The target was a CopC domain-containing protein from Stenotrophomonas, a member of a family known for binding copper. The sequence shown may be just one domain of it.

Target sequence: MSHSLFRPASLAVLMFGLAAAPWALAHPSLVRSSPAAGATVAPANQIELQFSERVLPRATRIELRMAHGRLQMAIPTASQQVSADGHTLRAGFEAPLSAGEYHLQWRAVGQDSHPITGDYRFTVK

The site combined a helical turn (Arg58, Ala59), strand residues (Arg107, Val109, Ser113, His114, Pro115, Thr117) and loop residues (Leu56, Gln111, Asp112). The binder was a 114-residue nanobody, with three binding loops called CDR1, CDR2 and CDR3.

Starting nanobody: DVQLQESGGGLVQAGGSLRLSCAASGSIDSFLIVGWWRQAPGKEREFVARIILPSEIELADSVKGRFTISIDSAENTLALQMNRLKPEDTAVYYCFAVLDTRYWGQGTQVTVSS

Co-folded model of the target and the binder:
Amino acid sequence: MSHSLFRPASLAVLMFGLAAAPWALAHPSLVRSSPAAGATVAPANQIELQFSERVLPRATRIELRMAHGRLQMAIPTASQQVSADGHTLRAGFEAPLSAGEYHLQWRAVGQDSHPITGDYRFTVK
Amino acid sequence: DVQLQESGGGLVQAGGSLRLSCAASGSIDSFLIVGWWRQAPGKEREFVARIILPSEIELADSVKGRFTISIDSAENTLALQMNRLKPEDTAVYYCFAVLDTRYWGQGTQVTVSS
């Protein structure tokens, strides 16, 4: 049985500070993405997510949806691969993304099998 | 809520074999990852084996060639076949499963005597 089991989740923020922070999060967190969260970009055929730690390649994935009126249309990827160093997920598409508003959901799993999820939106014009 | 229950632990002579099983309260094929960790007395838990569904298997170096992990979909169980057991394999073995978080079983004791 397959499902989209993505849940909205708060991004874990690694706090670097001179204050005595009570704890640091060791889970993978999204450090940057291309397109960036909230950005408006030209059409491209690749999305990149960079994580704070190494992630398990086959357990780390994205799902992309595009708004079409009131509907959300799933946009299939042609590929999803994690870089050799384990920090970057690249999702490729067969053609540049059409103009529209997109919602990206991601799931990353660390080396200890700890899953974390997040999401963001961007616009293509 | 996910419930996991291990069985099959026990006492075995070095060189022997044991097969552990883990039953899940839901379909085991619905998880992202299933697997086994172990904890020897006074030590931190250590990774043993996992399946990233549907079929990618990873084993700790210390057990490669001796342990096999598998899913029996008809029985809805996860199994760990442990062959050529050594005293250093003595530990409590925990089944784990990943969906929205990691879920753990209660553990089953494996004791390998020399």

Numbering runs sequentially along each chain rather than following an antibody scheme. Every structure and binding effect here was predicted by computer, and none was measured. Each variant was made by swapping binder residues in the running best, and its swaps were carried forward only if it took over that role.

## Variant 1

Ser55 to Asp in CDR2 and Val98 to Thr in CDR3 gave a predicted verdict of stabilizing for binding. Ser55 had made no lasting contact, whereas Asp55 formed a salt bridge with the target's Arg58. Val98 had rested against the target's Ser113 and Pro115. Threonine, similar in shape but carrying a hydroxyl, stayed against Pro115 and hydrogen-bonded to the Ser113 backbone. Either new polar contact may have helped, although binder Leu32 lost touch with the target's Ala59. This became the running best.

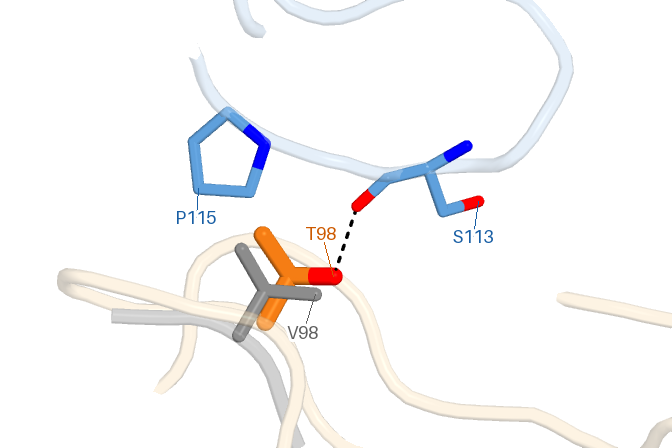
Val98 to Thr beside the target's Ser113 and Pro115, with the old side chain gray, the new one orange and target residues blue. Here and below, any dashes link polar atoms that lie close in one sampled model; only those that persist from model to model count as bonds in the text.

## Variant 2

With Ile52 to Leu in CDR2 and Arg102 to Asp in CDR3, predicted affinity diminished sharply. Residue 52 moved from the target's Leu56 to Arg58 and Ala59. Asp102 hydrogen-bonded to the target's His114 but lacked arginine's salt bridge and backbone hydrogen bond to Asp112, which an acid would tend to repel. The pose shifted, bringing binder Trp37 against the target's Trp23 and breaking Thr98's hydrogen bond.

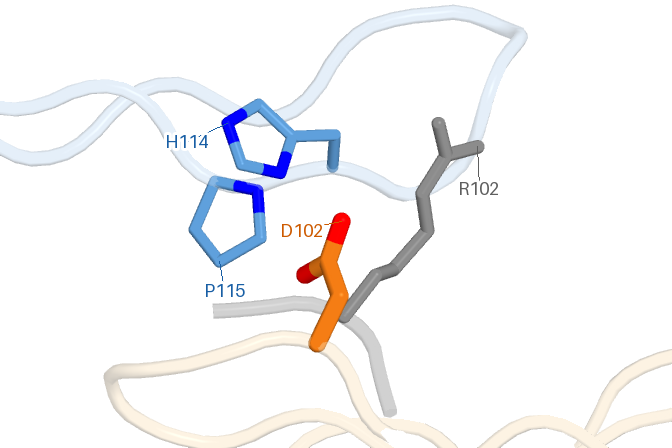
Arg102 to Asp near the target's His114 and Pro115, with the old binder laid onto the new pose.

## Variant 3

Ile33 to Leu in CDR1 and Asp100 to Val in CDR3 were a predicted loss for binding. Residue 33 still lay against the target's Ser113, and residue 100 still only grazed Pro115. Elsewhere, binder Arg102 lost its salt bridge with the target's Asp112, so the cost may have been indirect.

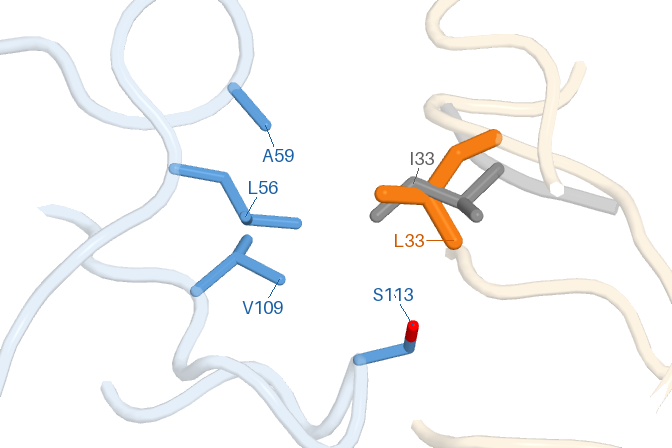
Ile33 to Leu among the target's Leu56, Ala59, Val109 and Ser113.

## Variant 4

Phe96 to Leu and Leu99 to Ser, both in CDR3, produced about equivalent binding in the model. The smaller Leu96 gave up most of the ring's contact with the target's Ser113, while residue 99 remained marginal to Pro115. Binder Arg102 gained a hydrogen bond to the target's His114, perhaps offsetting that loss. The running best stood.

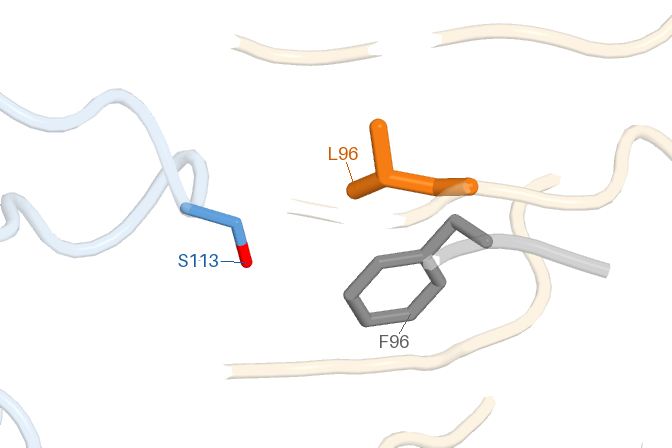
Phe96 to Leu beside the target's Ser113.

## Variant 5

Leu32 to Phe, Leu53 to Asn, Phe96 to Trp and Thr101 to Ile, spread over all three loops, were predicted to be strongly destabilizing for binding. Leu32 and Phe96 had leaned on the target's Arg107 and Ser113, respectively, and the other two had been peripheral. Larger rings may have crowded the interface, but the variant could not be placed reliably, so the cause stayed unclear.

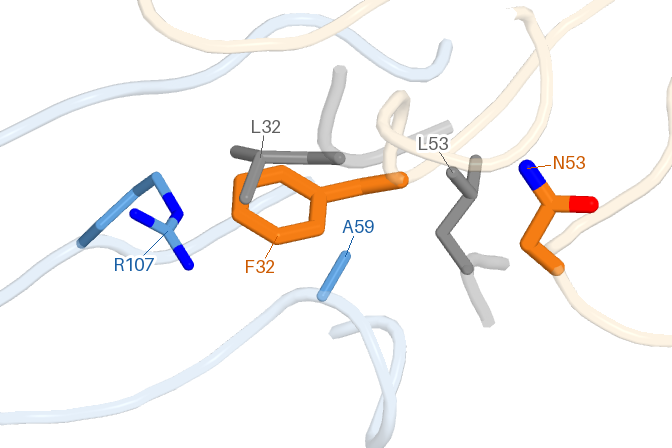
Leu32 to Phe and Leu53 to Asn, with the target's Ala59 and Arg107.

## Variant 6

After Arg50 to Glu, Leu53 to Phe and Glu58 to Arg in CDR2, plus Asp100 to Pro, predicted affinity fell far below the running best. Arg50 had lain against the target's Leu56 and hydrogen-bonded to Ser113 and the Gln111 backbone, while the others had made only glancing contact. Glutamate cannot donate hydrogen bonds as arginine does, making that swap a plausible suspect, though no dependable pose emerged.

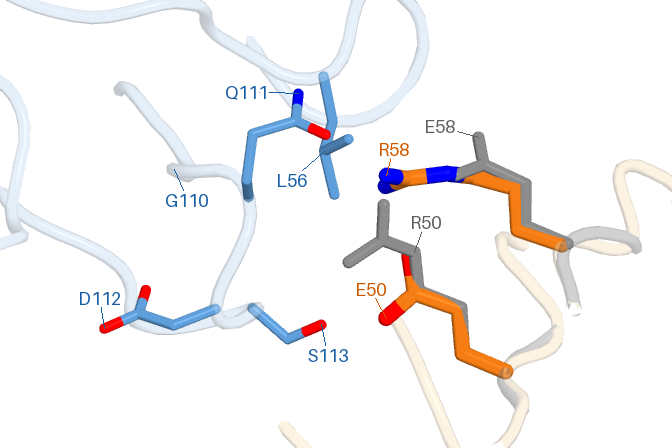
Arg50 to Glu and Glu58 to Arg near the target's Leu56 and Gly110 through Ser113, with the variant laid onto the earlier pose.

## Variant 7

Arg102 to Thr alone was a computed loss for binding. Arginine had lain along the target's Ser113 and His114 and engaged Asp112 through both a salt bridge and a backbone hydrogen bond. Threonine offered only a hydrogen bond to His114, suggesting that this position benefited from arginine's reach and charge.

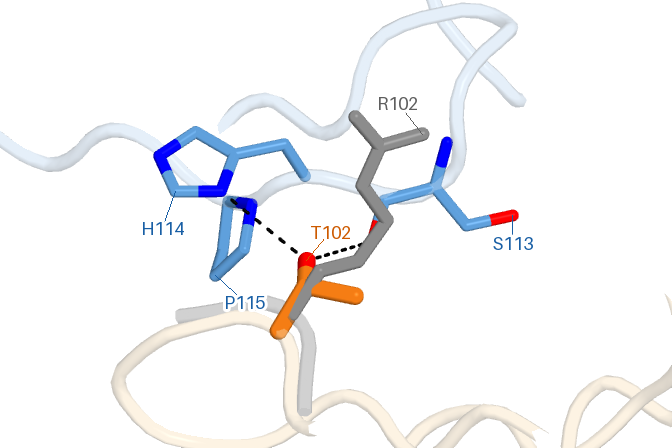
Arg102 to Thr beside the target's Ser113, His114 and Pro115, with the old binder laid onto the new pose.

## Variant 8

Leu32 to Ile, Leu53 to Ala, Pro54 to Gly and Thr101 to Leu together produced tighter predicted binding. Ile32 kept the contact with the target's Arg107 and added Ala59. Ala53 settled against the target's Arg58, which leucine had only brushed, although binder Glu56 lost some contact there. Gly54 made no lasting contact, and Leu101 merely skimmed the target's Pro115. A smaller, more flexible CDR2 tip may have fitted better, but no single swap could be credited. All four entered the running best.

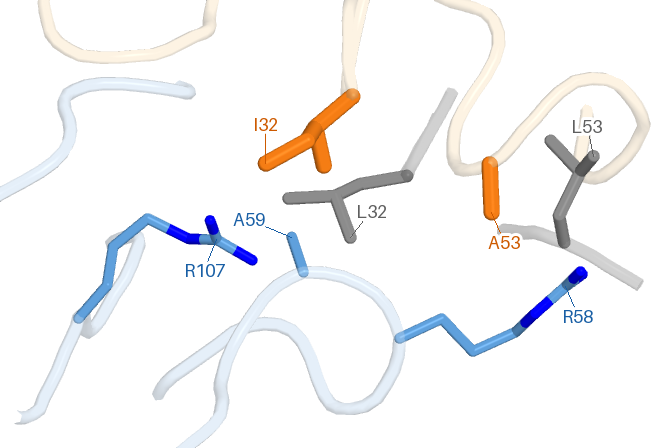
Leu32 to Ile and Leu53 to Ala, with the target's Arg58, Ala59 and Arg107.

## Variant 9

Leu99 to Gly in CDR3 was predicted to be stabilizing for binding. Neither residue did more than graze the target's Arg107 and Pro115, but the neighboring contacts changed. Binder Asp100 formed a salt bridge with the target's Arg107 and met Thr117, while binder Arg102 traded its Asp112 salt bridge for a hydrogen bond to His114. Glycine allows backbone angles that other residues resist, and probably let the loop settle differently. This became the running best.

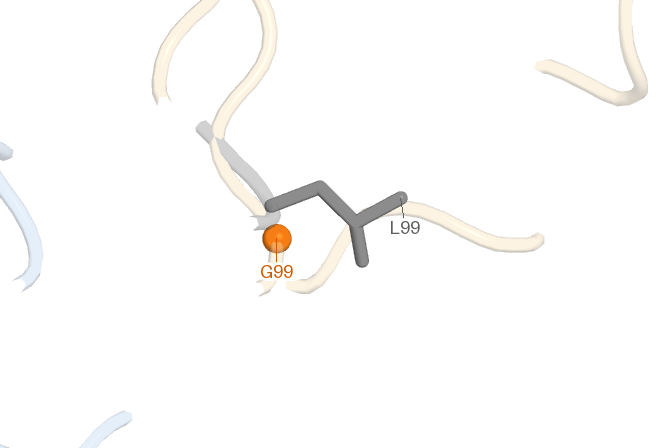
Leu99 to Gly, with no target residue close enough to be drawn.

## Variant 10

With Ile52 to Leu, now on its own, predicted affinity dropped steeply. Isoleucine had lightly brushed the target's Leu56 and Arg58, whereas leucine pressed against Arg58 and Ala59. Binder Ala53 lost Arg58, and Asp100 lost Arg107 and Thr117, although Arg102 regained its salt bridge. Leucine's different branching apparently made local contact at the expense of the wider fit.

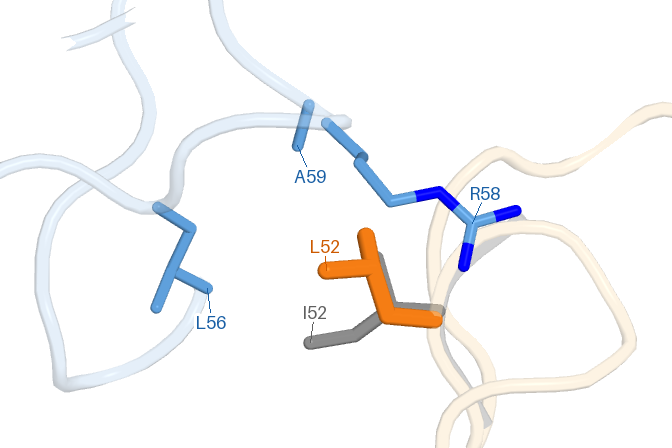
Ile52 to Leu beside the target's Leu56, Arg58 and Ala59.

## Variant 11

Ile33 to Val, Arg50 to His, Glu56 to Asp and Asp100 to Leu were a large predicted loss for binding. Val33 loosened its hold on the target's Ala59 and Ser113. His50 still met Leu56 but lost the hydrogen bonds to Gln111 and Ser113, and uncharged Leu100 gave up Arg107 and Thr117. Asp56 preserved the salt bridge to the target's Arg58, making it the least obvious contributor.

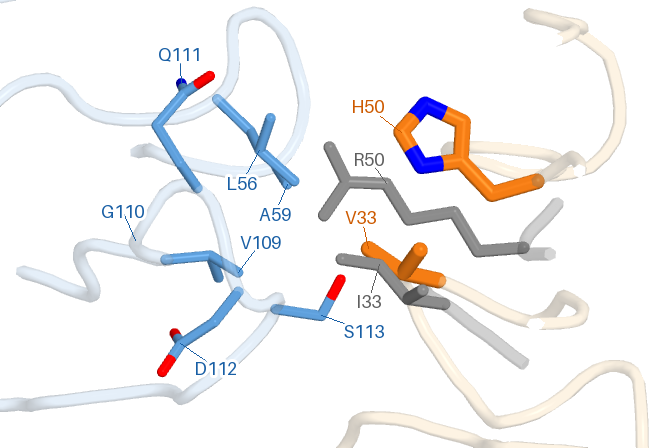
Ile33 to Val and Arg50 to His, with the target's Leu56, Ala59 and Val109 through Ser113.

## Variant 12

Asp55 to Asn, Gly99 to Asn, Asp100 to Pro and Leu101 to Tyr produced much looser predicted binding. The swaps removed the charges that had paired with the target's Arg58 and Arg107, and proline in particular may have stiffened CDR3. With no trustworthy pose, these explanations remained tentative.

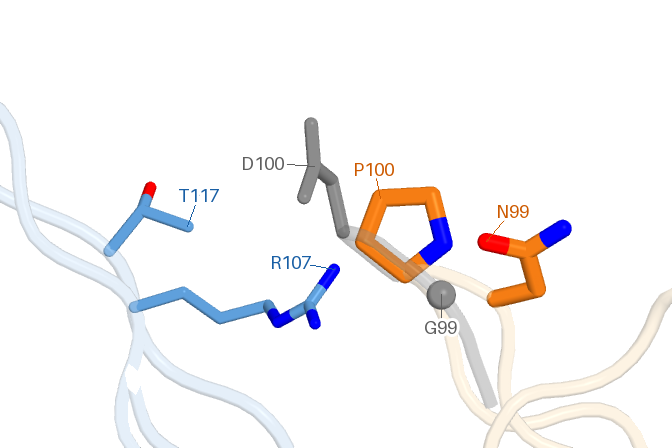
Asp100 to Pro and Gly99 to Asn near the target's Arg107 and Thr117.

## Variant 13

Arg102 to Thr, repeated in the newer running best, was computed to be destabilizing for binding. Arginine had hydrogen-bonded to the target's His114 and Asp112 backbone and rested on His114 and Pro115, whereas threonine only skimmed the area. The Asp112 salt bridge was already absent, so arginine's value probably went beyond that charge pair.

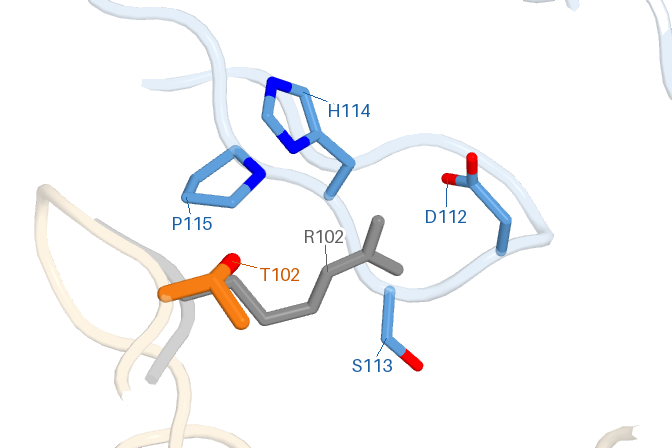
Arg102 to Thr alongside the target's Asp112 through Pro115.

## Variant 14

Ala53 to Gln and Asp55 to Trp in CDR2 left predicted affinity greatly diminished. Gln53 lost alanine's contact with the target's Arg58, and Trp55 lay against that arginine without replacing the salt bridge. Binder Glu56 lost its own bridge to Arg58, and Asp100 let go of Arg107 and Thr117. Bulk seemed a poor substitute for charge here.

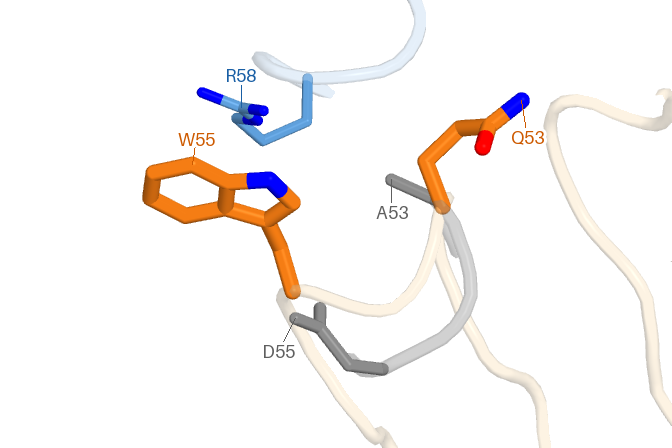
Asp55 to Trp and Ala53 to Gln around the target's Arg58.

## Variant 15

Thr98 to Ile and Arg102 to Ala in CDR3 were a major loss for modelled binding. Thr98 had by now touched the target's Val109 as well as Pro115, while hydrogen-bonding to the Ser113 backbone. Both replacements kept only Pro115, as their nonpolar side chains could not supply the old hydrogen bonds. A new bond from the binder's Ala53 backbone to the target's Arg58 evidently did not compensate.

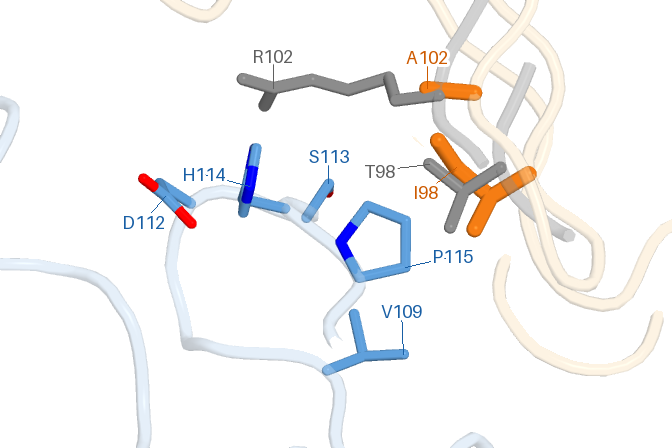
Arg102 to Ala and Thr98 to Ile, with the target's Val109 and Asp112 through Pro115.

## Variant 16

Thr98 to Ser produced far looser binding in the prediction. Serine retained the hydrogen bond to the target's Ser113 backbone and the Pro115 contact, but lost Val109. Threonine's extra methyl group probably filled space and steadied the loop, although so small a contact change only partly explained so large an effect.

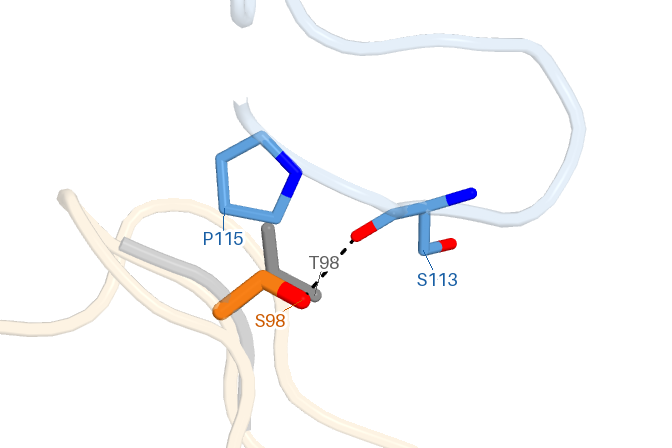
Thr98 to Ser beside the target's Ser113 and Pro115, with the old binder laid onto the new pose.

## Variant 17

Ile32 to Leu and Leu101 to Val were predicted to destabilize binding. Leu32 kept the target's Arg107 but lost Ala59, and residue 101 stayed peripheral. Binder Asp100 lost Arg107 and Thr117, while Arg102 returned from its His114 hydrogen bond to the Asp112 salt bridge. These modest swaps seemed to undo the arrangement that had come with Gly99.

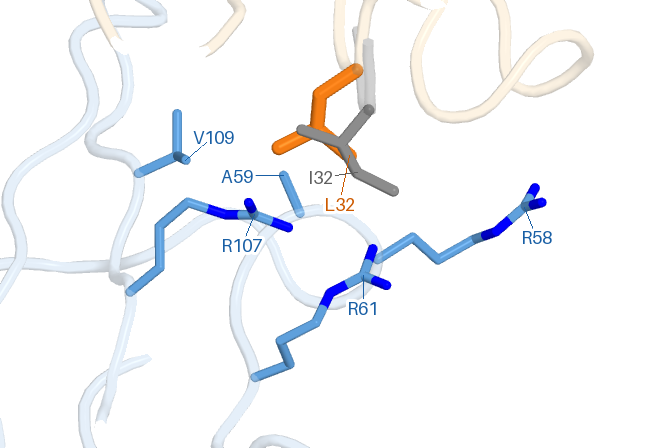
Ile32 to Leu among the target's Arg58, Ala59, Arg61, Arg107 and Val109.

## Variant 18

With Arg50 to Ser, Glu56 to Asn, Asp100 to Asn and Arg102 to Tyr, predicted affinity was severely reduced. Both arginines had hydrogen-bonded to the target's Gln111 to His114 stretch, and the acids had paired with its Arg58 and Arg107. Neutralizing them all plausibly removed too much anchoring, but the model found no convincing placement from which to judge.

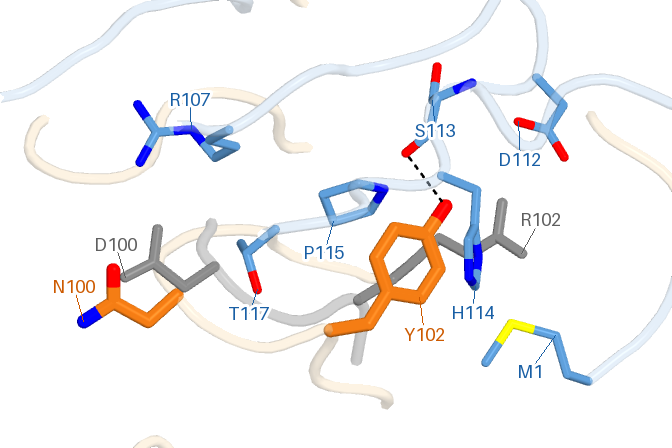
Arg102 to Tyr and Asp100 to Asn, with target residues including Arg107, Asp112 through Pro115 and Thr117.

## Variant 19

Ile32 to Leu, Ala53 to Leu, Glu56 to Asp and Leu101 to Thr were a predicted loss for binding. The swapped residues largely kept their contacts, including those with the target's Ala59, Arg107 and Arg58. However, binder Ile33 lost Ala59, and Asp100 again lost Arg107 and Thr117 as Arg102 regained its Asp112 salt bridge. The cost appeared to lie in these knock-on changes.

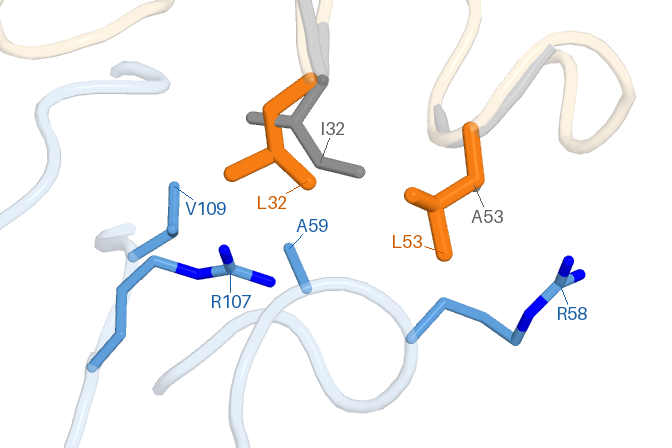
Ile32 to Leu and Ala53 to Leu near the target's Arg58, Ala59, Arg107 and Val109, with the old binder laid onto the new pose.

## What the predictions favor

The overall best was variant 9, which carried Ile32, Ala53, Gly54, Asp55, Thr98, Gly99 and Leu101. Its predicted binding was far better than that of the start, with moderate confidence in the modelled interface.

Final nanobody: DVQLQESGGGLVQAGGSLRLSCAASGSIDSFIIVGWWRQAPGKEREFVARIIAGDEIELADSVKGRFTISIDSAENTLALQMNRLKPEDTAVYYCFATGDLRYWGQGTQVTVSS

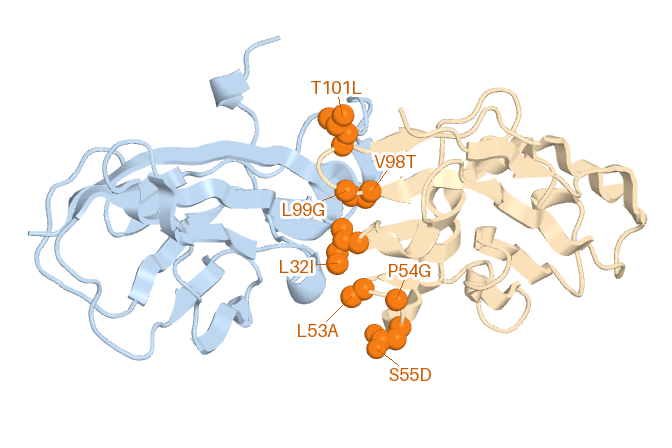
The final complex, with the target pale blue, the binder pale orange and side chains that differ from the start as orange spheres.

The predictions favored acids facing the target's arginines: binder Asp55 and Glu56 at Arg58, and Asp100 at Arg107. They also favored long hydrogen-bond donors, binder Arg50 and Arg102, along the target's Gln111 to His114 stretch, with Thr98 supplying both a hydroxyl for the Ser113 backbone and a methyl group that likely served Val109. Binder Ile32 and Ile33 covered the target's Ala59, while Trp37 and Phe96 rested on Asp112 and Ser113. Small residues suited the loops, most clearly Gly99 and, with less certainty, Ala53 and Gly54.

The changes to avoid, by these predictions, were leucine at 52, serine at 98 and a shortened side chain at 102. Variants that combined swaps to add bulk near the target's Arg58 or strip the charged anchors also fared poorly. Even conservative swaps needed checking across the whole interface, since keeping a local contact often coincided with losing the link between binder Asp100 and the target's Arg107.